Interviewer: The target is a DUF1840 domain-containing protein from Burkholderiales: MLYKFKSKATGDLIMLEPNGRRVLQLIGKSPDPTGIIQPAQMPAAIAALEAAVAQEEAEHKAAEQEAEAKGEKLPPKADTVSLRQRAVPFIDMLRRSEAAGHDVVWGV

The starting nanobody is: DVQLQESGGGLVQAGGSLRLSCAASGSTSGIFKRGWWRQAPGKEREFVARIDTDGDTLLADSVKGRFTISIDSAENTLALQMNRLKPEDTAVYYCFAYSSALYWGQGTQVTVSS

A model of the two together, with the target as the first chain:
Amino acid sequence: MLYKFKSKATGDLIMLEPNGRRVLQLIGKSPDPTGIIQPAQMPAAIAALEAAVAQEEAEHKAAEQEAEAKGEKLPPKADTVSLRQRAVPFIDMLRRSEAAGHDVVWGV
Amino acid sequence: DVQLQESGGGLVQAGGSLRLSCAASGSTSGIFKRGWWRQAPGKEREFVARIDTDGDTLLADSVKGRFTISIDSAENTLALQMNRLKPEDTAVYYCFAYSSALYWGQGTQVTVSS
């Protein structure tokens, strides 16, 4: 199953359901099959995504420092794309849509 | 839908201690991580500490050995015990809770005078 996000300001953005659910949850939206993000909501949505990315990176850094102090190495993250890499296209869509005053919609 | 309220901030002399608290209300059953970030004047927010539901903690290098993070599950209250405070610890301290999304408190000022 897929999420297809649409905006008049950008091309469509397609995400696999787990990634689409994640970005919607992070911005405080219910991960429903249909929905809308209005331009007035986009600054807060961008900030929420950026904060979640910062949290993941800060935790990783703290864990690396703790492991280094013990002379250990963190287990590698096998086959995992970072939240930054998953969120950047959606943040870009939100920034462009806010600047142009257009909604982001899905399922419609 | 999580609301967070910090308390316990204030003015303290270097070498002193403070205990910050953060009360959570609303949809709190889904929270799996809680913690603190801080923002000093003219600087970006800095990670301080995080505790998860298993009781595992992570602290920033700058506060290890001086700060302790804990949860009082009976009162659903997050605490940050700050000992051996330095002027460099002066900042607004923000509580966060992570469930489906990150939720933030409004912050509490901590000022450490030399």

All structures and binding effects here are computed, not measured.

Numbering sequentially along each chain, the first trial changes binder lysine 33 to threonine and leucine 58 to serine. Is that a downgrade?

Designer: Yes, a large predicted downgrade. Binder Lys33, in CDR1, forms a salt bridge with target Glu59, while Leu58, in CDR2, rests against target Glu59, Ala62 and Ala63. The variant has no reliable placement. Losing either charge or nonpolar surface could be responsible. The starting design remains the template, our best so far.

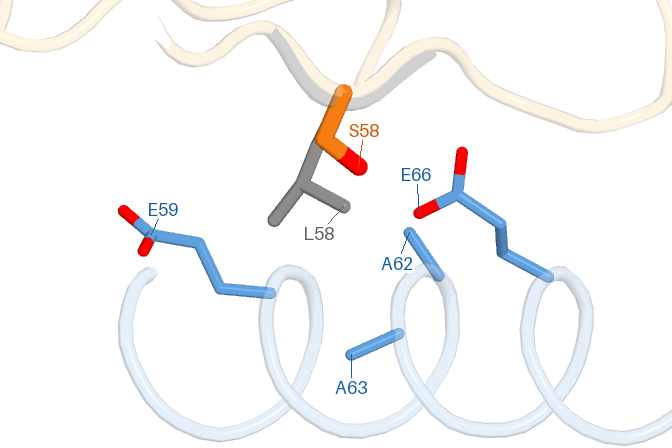
Leucine 58 to serine, overlaid on the earlier pose, with the old side chain gray, the new orange, and target Glu59, Ala62, Ala63 and Glu66 blue. Only one of the repeated predictions is pictured each time, with dashes for its possible hydrogen bonds; the text counts only contacts that most of the models share.

Interviewer: Is binder tyrosine 98 to aspartate worse at binding than the template?

Designer: Yes, far worse in the prediction. This CDR3 tyrosine hydrogen-bonds to target Arg22 and lies against Leu26 and Gln55. With aspartate, no convincing complex emerges, perhaps because a short, charged group cannot cover that leucine.

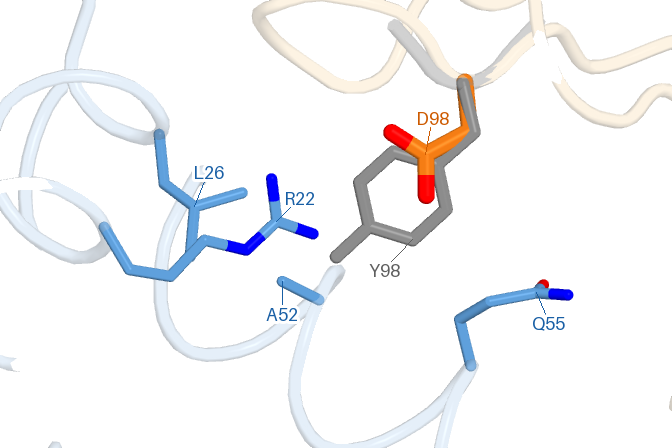
Tyrosine 98 to aspartate, with target Arg22, Leu26, Ala52 and Gln55.

Interviewer: My colleague thinks binder leucine 102 to lysine weakens binding. Do you agree?

Designer: Yes, predicted binding falls sharply. Leu102, in CDR3, touches target Ala51, and the variant's placement is uncertain. A charge probably suits that nonpolar spot poorly.

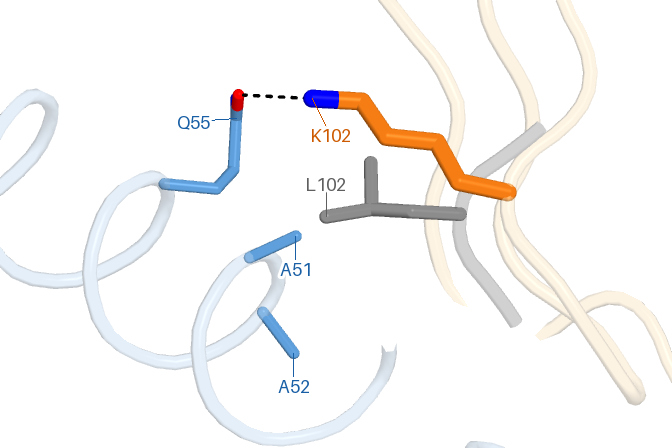
Leucine 102 to lysine, with target Ala51, Ala52 and Gln55.

Interviewer: Where does binder lysine 33 to arginine land relative to the template?

Designer: Far below it, as modelled. Arginine keeps the positive charge that pairs with target Glu59, yet gives no dependable complex. Charge alone seems insufficient, and the broader tip may fit badly.

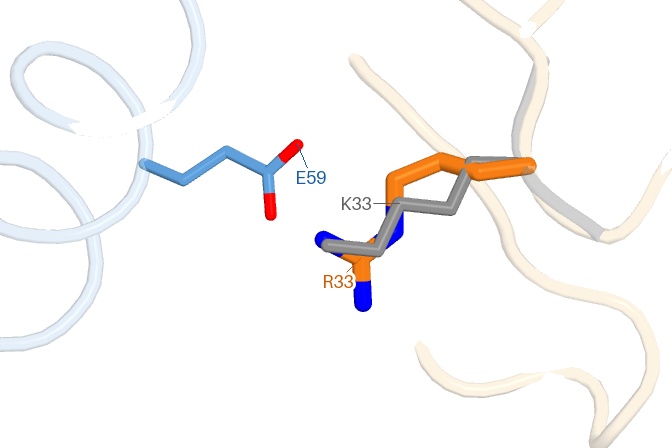
Lysine 33 to arginine, overlaid on the earlier pose, with target Glu59.

Interviewer: Should we consider binder leucine 102 to isoleucine a downgrade?

Designer: No, a predicted upgrade, and it becomes the template. Contact shifts from target Ala51 to Ala52 and Gln55. Isoleucine stays nonpolar but branches nearer the backbone, which may fit this helical surface better.

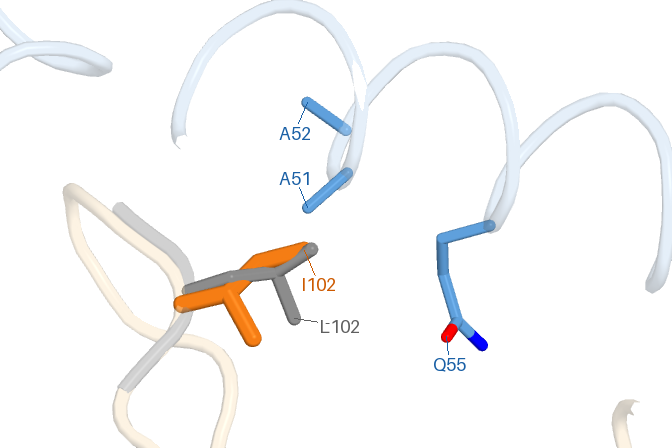
Leucine 102 to isoleucine, with target Ala51, Ala52 and Gln55.

Interviewer: Is the binder worse with leucine 58 to lysine and leucine 59 to isoleucine?

Designer: Yes, it is predicted to be much worse. Binder Leu58 covers target Ala62 and Ala63, whereas Leu59 only grazes Ala62. The variant cannot be placed reliably. Charge beside those alanines may be costly, but the two replacements cannot be separated.

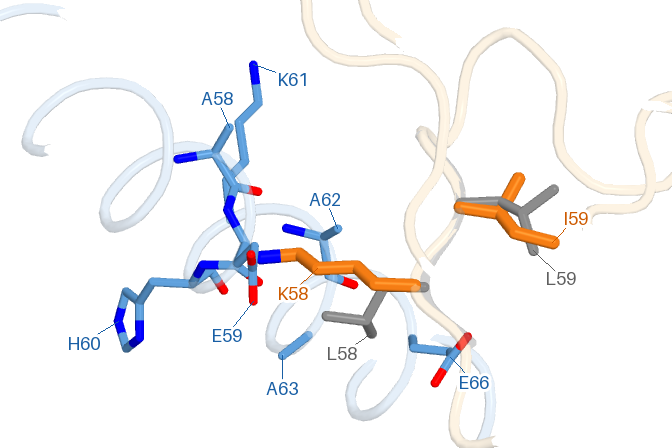
Leucine 58 to lysine and leucine 59 to isoleucine, overlaid on the earlier pose, with target Ala58 through Ala63 and Glu66.

Interviewer: Is it true, as my colleague thinks, that the nanobody binds more poorly with tyrosine 98 to tryptophan?

Designer: Yes, far more poorly by prediction. Tryptophan still meets target Leu26 and Gln55 and adds Ala52, but loses the hydrogen bond to Arg22. That loss, or the larger ring, may outweigh the added contact.

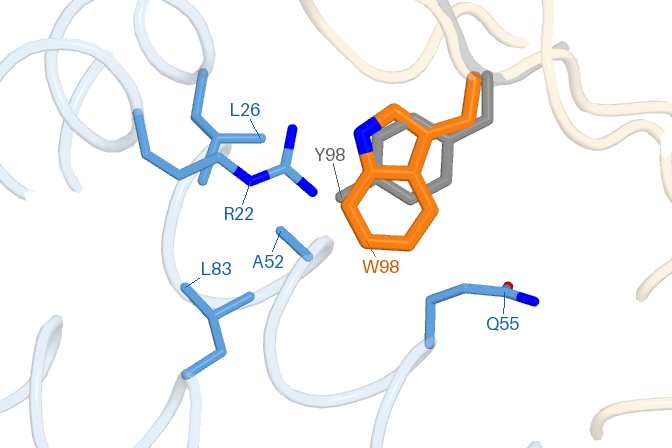
Tyrosine 98 to tryptophan, with target Arg22, Leu26, Ala52, Gln55 and Leu83.

Interviewer: Where does binder alanine 101 to tyrosine land?

Designer: Far below the template in predicted binding. This small CDR3 residue sits against target Leu26. Tyrosine leaves the binding arrangement unresolved, possibly because a rigid ring is hard to accommodate there.

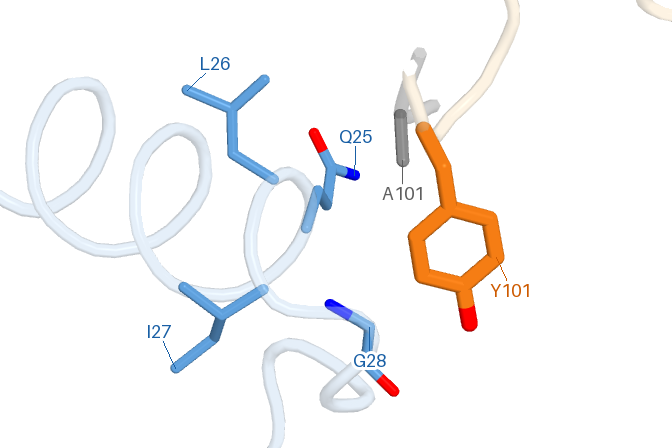
Alanine 101 to tyrosine, with target Gln25 through Gly28.

Interviewer: Is binder threonine 53 to serine, together with alanine 101 to arginine, a downgrade?

Designer: No, a computed upgrade, and both replacements enter the template. Binder position 53, in CDR2, makes no lasting target contact before or after. Arg101 keeps the contact with target Leu26 and reaches Gly28 in a loop, while binder Ile102 loses touch with target Gln55. Arginine's flexible reach may help, though this trial isolates neither replacement.

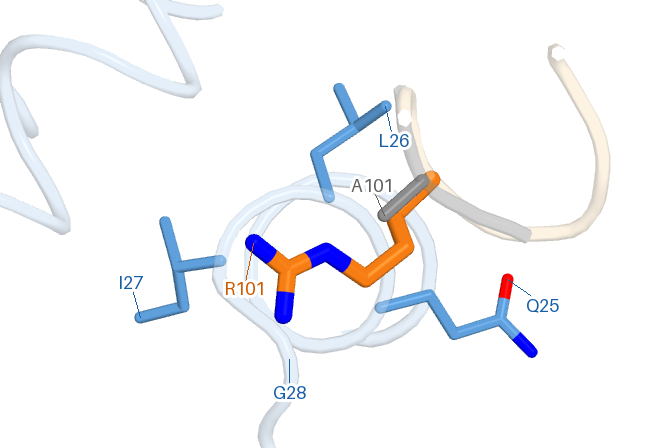
Alanine 101 to arginine, with target Gln25 through Gly28.

Interviewer: Is binder serine 100 to arginine worse than the template?

Designer: Yes, predicted binding is worse. Either residue at this CDR3 position only brushes target Gln25 and Leu26. Elsewhere, binder Phe47 gains contact with target Ala62, and binder Ile102 regains target Gln55, so the contacts do not explain the decline.

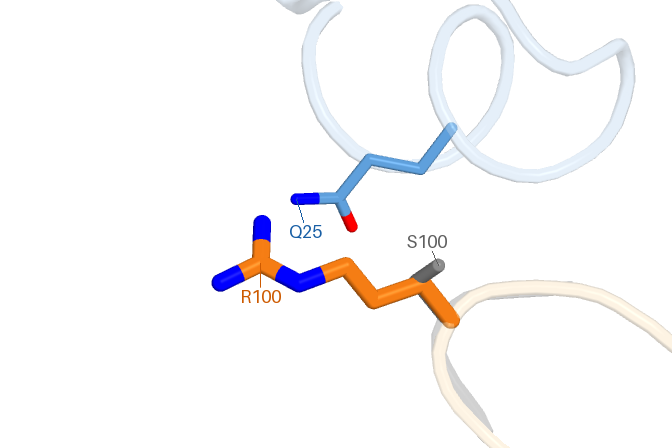
Serine 100 to arginine, with target Gln25.

Interviewer: My colleague expects weaker binding from binder arginine 50 to phenylalanine with leucine 58 to glutamate. What is your opinion?

Designer: The prediction agrees, by a wide margin. Arg50, in CDR2, makes a salt bridge to target Glu59, which binder Leu58 also touches. No credible complex forms with the pair. Removing a positive charge and adding a negative one could each disfavor that glutamate.

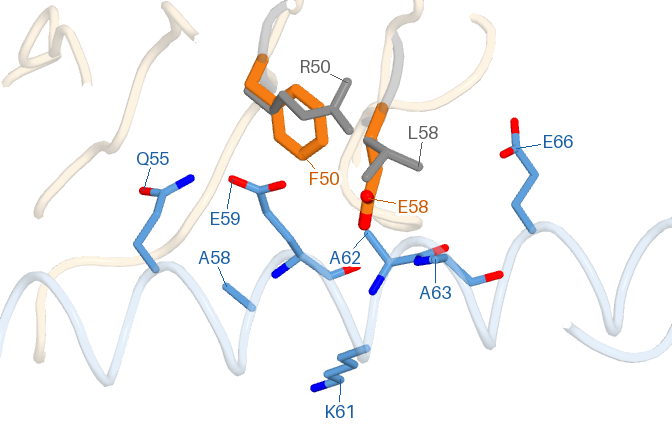
Arginine 50 to phenylalanine and leucine 58 to glutamate, overlaid on the earlier pose, with target residues including Gln55, Glu59 and Ala62.

Interviewer: Where does the binder land with tyrosine 98 to isoleucine and arginine 101 to glycine?

Designer: Far below the template, as computed. Both original residues lean on target Leu26, with the tyrosine also meeting Gln55 and the arginine Gly28. The variant's position is uncertain. Either replacement might uncover that patch, and glycine may also loosen CDR3.

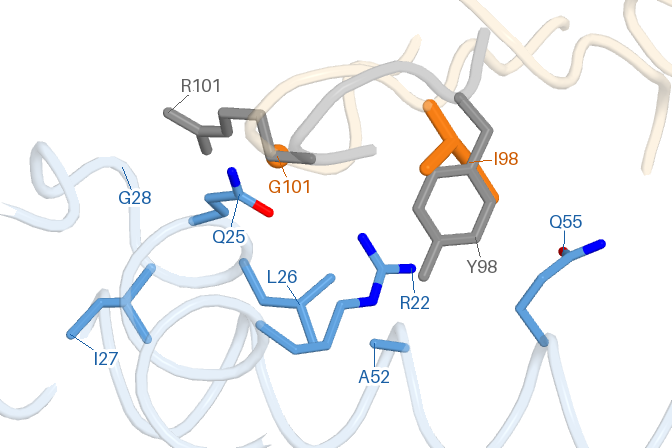
Tyrosine 98 to isoleucine and arginine 101 to glycine, with target residues including Leu26, Gly28 and Gln55.

Interviewer: Should binder lysine 33 to tyrosine with leucine 59 to isoleucine count as a downgrade?

Designer: Yes, a large one in the prediction. Tyrosine cannot reproduce the salt bridge to target Glu59, and no trustworthy arrangement appears. Binder Leu59 hardly reaches target Ala62, but its replacement may contribute too.

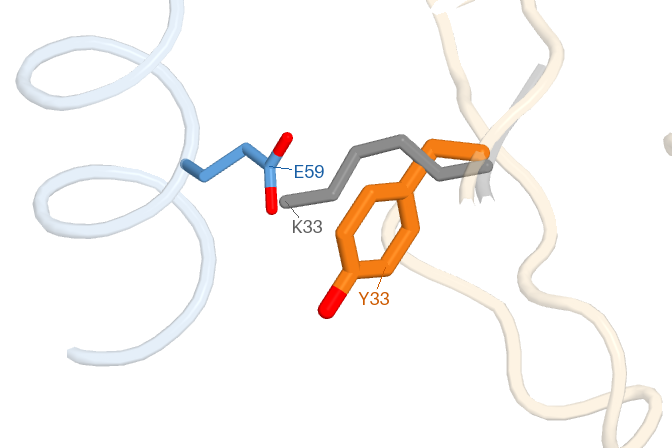
Lysine 33 to tyrosine, overlaid on the earlier pose, with target Glu59.

Interviewer: Is binder arginine 101 to tyrosine worse at binding?

Designer: Yes, far worse as modelled. Arginine lies along target Leu26 and Gly28, while tyrosine again yields no reliable placement. Since both alanine and arginine are accommodated, I suspect the ring's shape more than size alone.

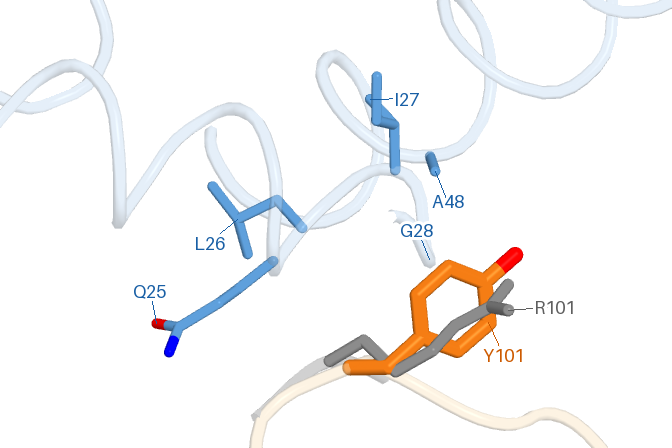
Arginine 101 to tyrosine, with target Gln25 through Gly28 and Ala48.

Interviewer: Does binder leucine 59 to histidine with phenylalanine 96 to tryptophan weaken binding, as my colleague thinks?

Designer: Yes, it is predicted to weaken it greatly. His59 still skims target Ala62, and Trp96, in CDR3, still meets target Gln55. Binder Phe47 and Ile102 even gain contacts with target Ala62 and Gln55, respectively. These contacts leave the drop unexplained.

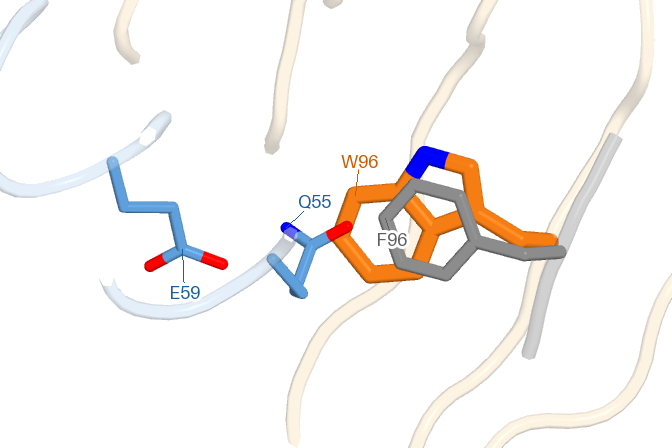
Phenylalanine 96 to tryptophan, with target Gln55 and Glu59.

Interviewer: Where does binder lysine 33 to serine land?

Designer: Its predicted binding is far below the template's. Serine is short and neutral, so it presumably cannot replace lysine's pairing with target Glu59, and the complex is left ill-defined.

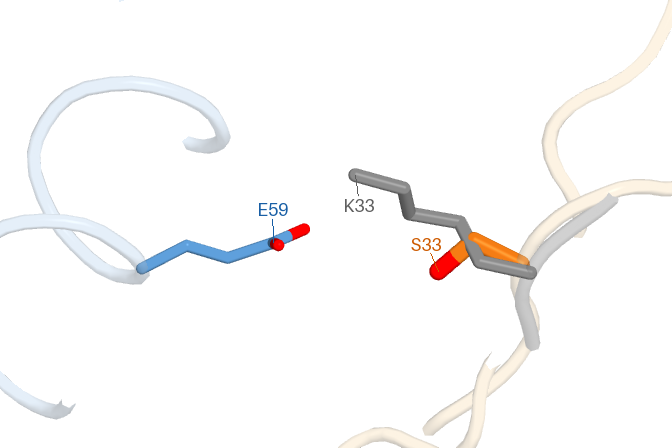
Lysine 33 to serine, overlaid on the earlier pose, with target Glu59.

Interviewer: Would you call binder leucine 58 to phenylalanine a downgrade?

Designer: Yes, a steep predicted downgrade. Leucine fits against target Glu59, Ala62 and Ala63, whereas phenylalanine gives no dependable fit. Both are nonpolar, which suggests that shape matters here.

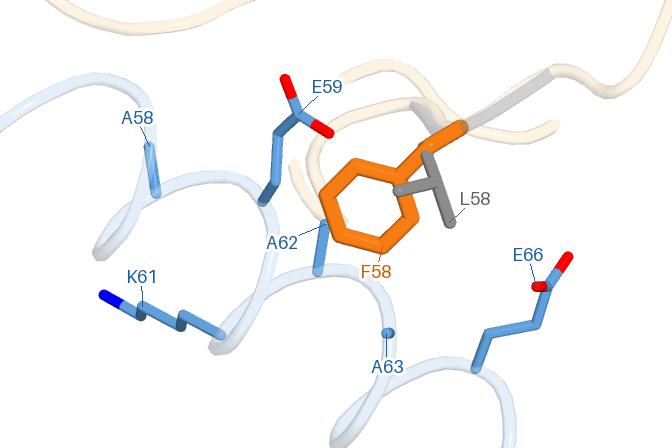
Leucine 58 to phenylalanine, overlaid on the earlier pose, with target residues including Glu59, Ala62 and Ala63.

Interviewer: Which design is best overall?

Designer: The one carrying threonine 53 to serine, alanine 101 to arginine and leucine 102 to isoleucine. It is predicted to bind far better than the start, with moderate confidence in its interface.

Its sequence is: DVQLQESGGGLVQAGGSLRLSCAASGSTSGIFKRGWWRQAPGKEREFVARIDSDGDTLLADSVKGRFTISIDSAENTLALQMNRLKPEDTAVYYCFAYSSRIYWGQGTQVTVSS

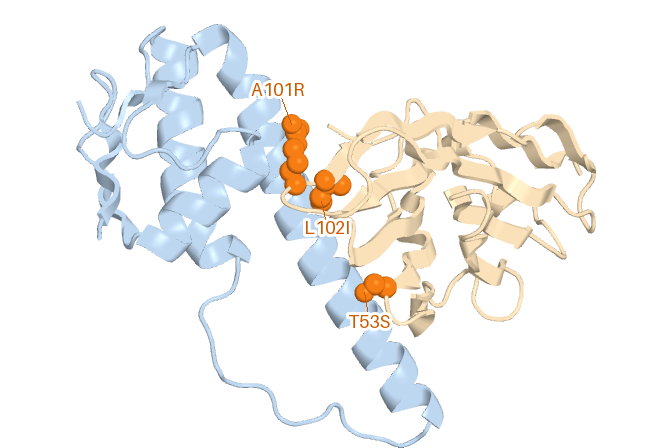
The final complex, with the target pale blue, the binder pale orange and side chains differing from the start as orange spheres.

Interviewer: What does this target want from a binder?

Designer: The predictions favor positive charges at binder positions 33 and 50, paired with target Glu59. At 33 that means lysine, since even arginine fares badly. Along the target's helical surface, they favor branched nonpolar side chains: binder Leu58 over Ala62 and Ala63, and binder Ile102 against Ala52. Target Leu26 is best served by binder Tyr98 and Arg101, although that arginine arrives together with Ser53.

Binder Phe96 and framework Trp37 surround target Gln55, with the tryptophan hydrogen-bonding to it. Framework Phe47 meets target Ala58, Asp61 meets target Gln65, and Lys64 forms a salt bridge with target Glu66, though no trial tests these framework residues.

The predictions argue against rings at binder positions 58 and 101, lysine at 102, arginine at 100, and aspartate or tryptophan at 98. They reward matching shape and charge, and extra contacts alone do not ensure an improvement.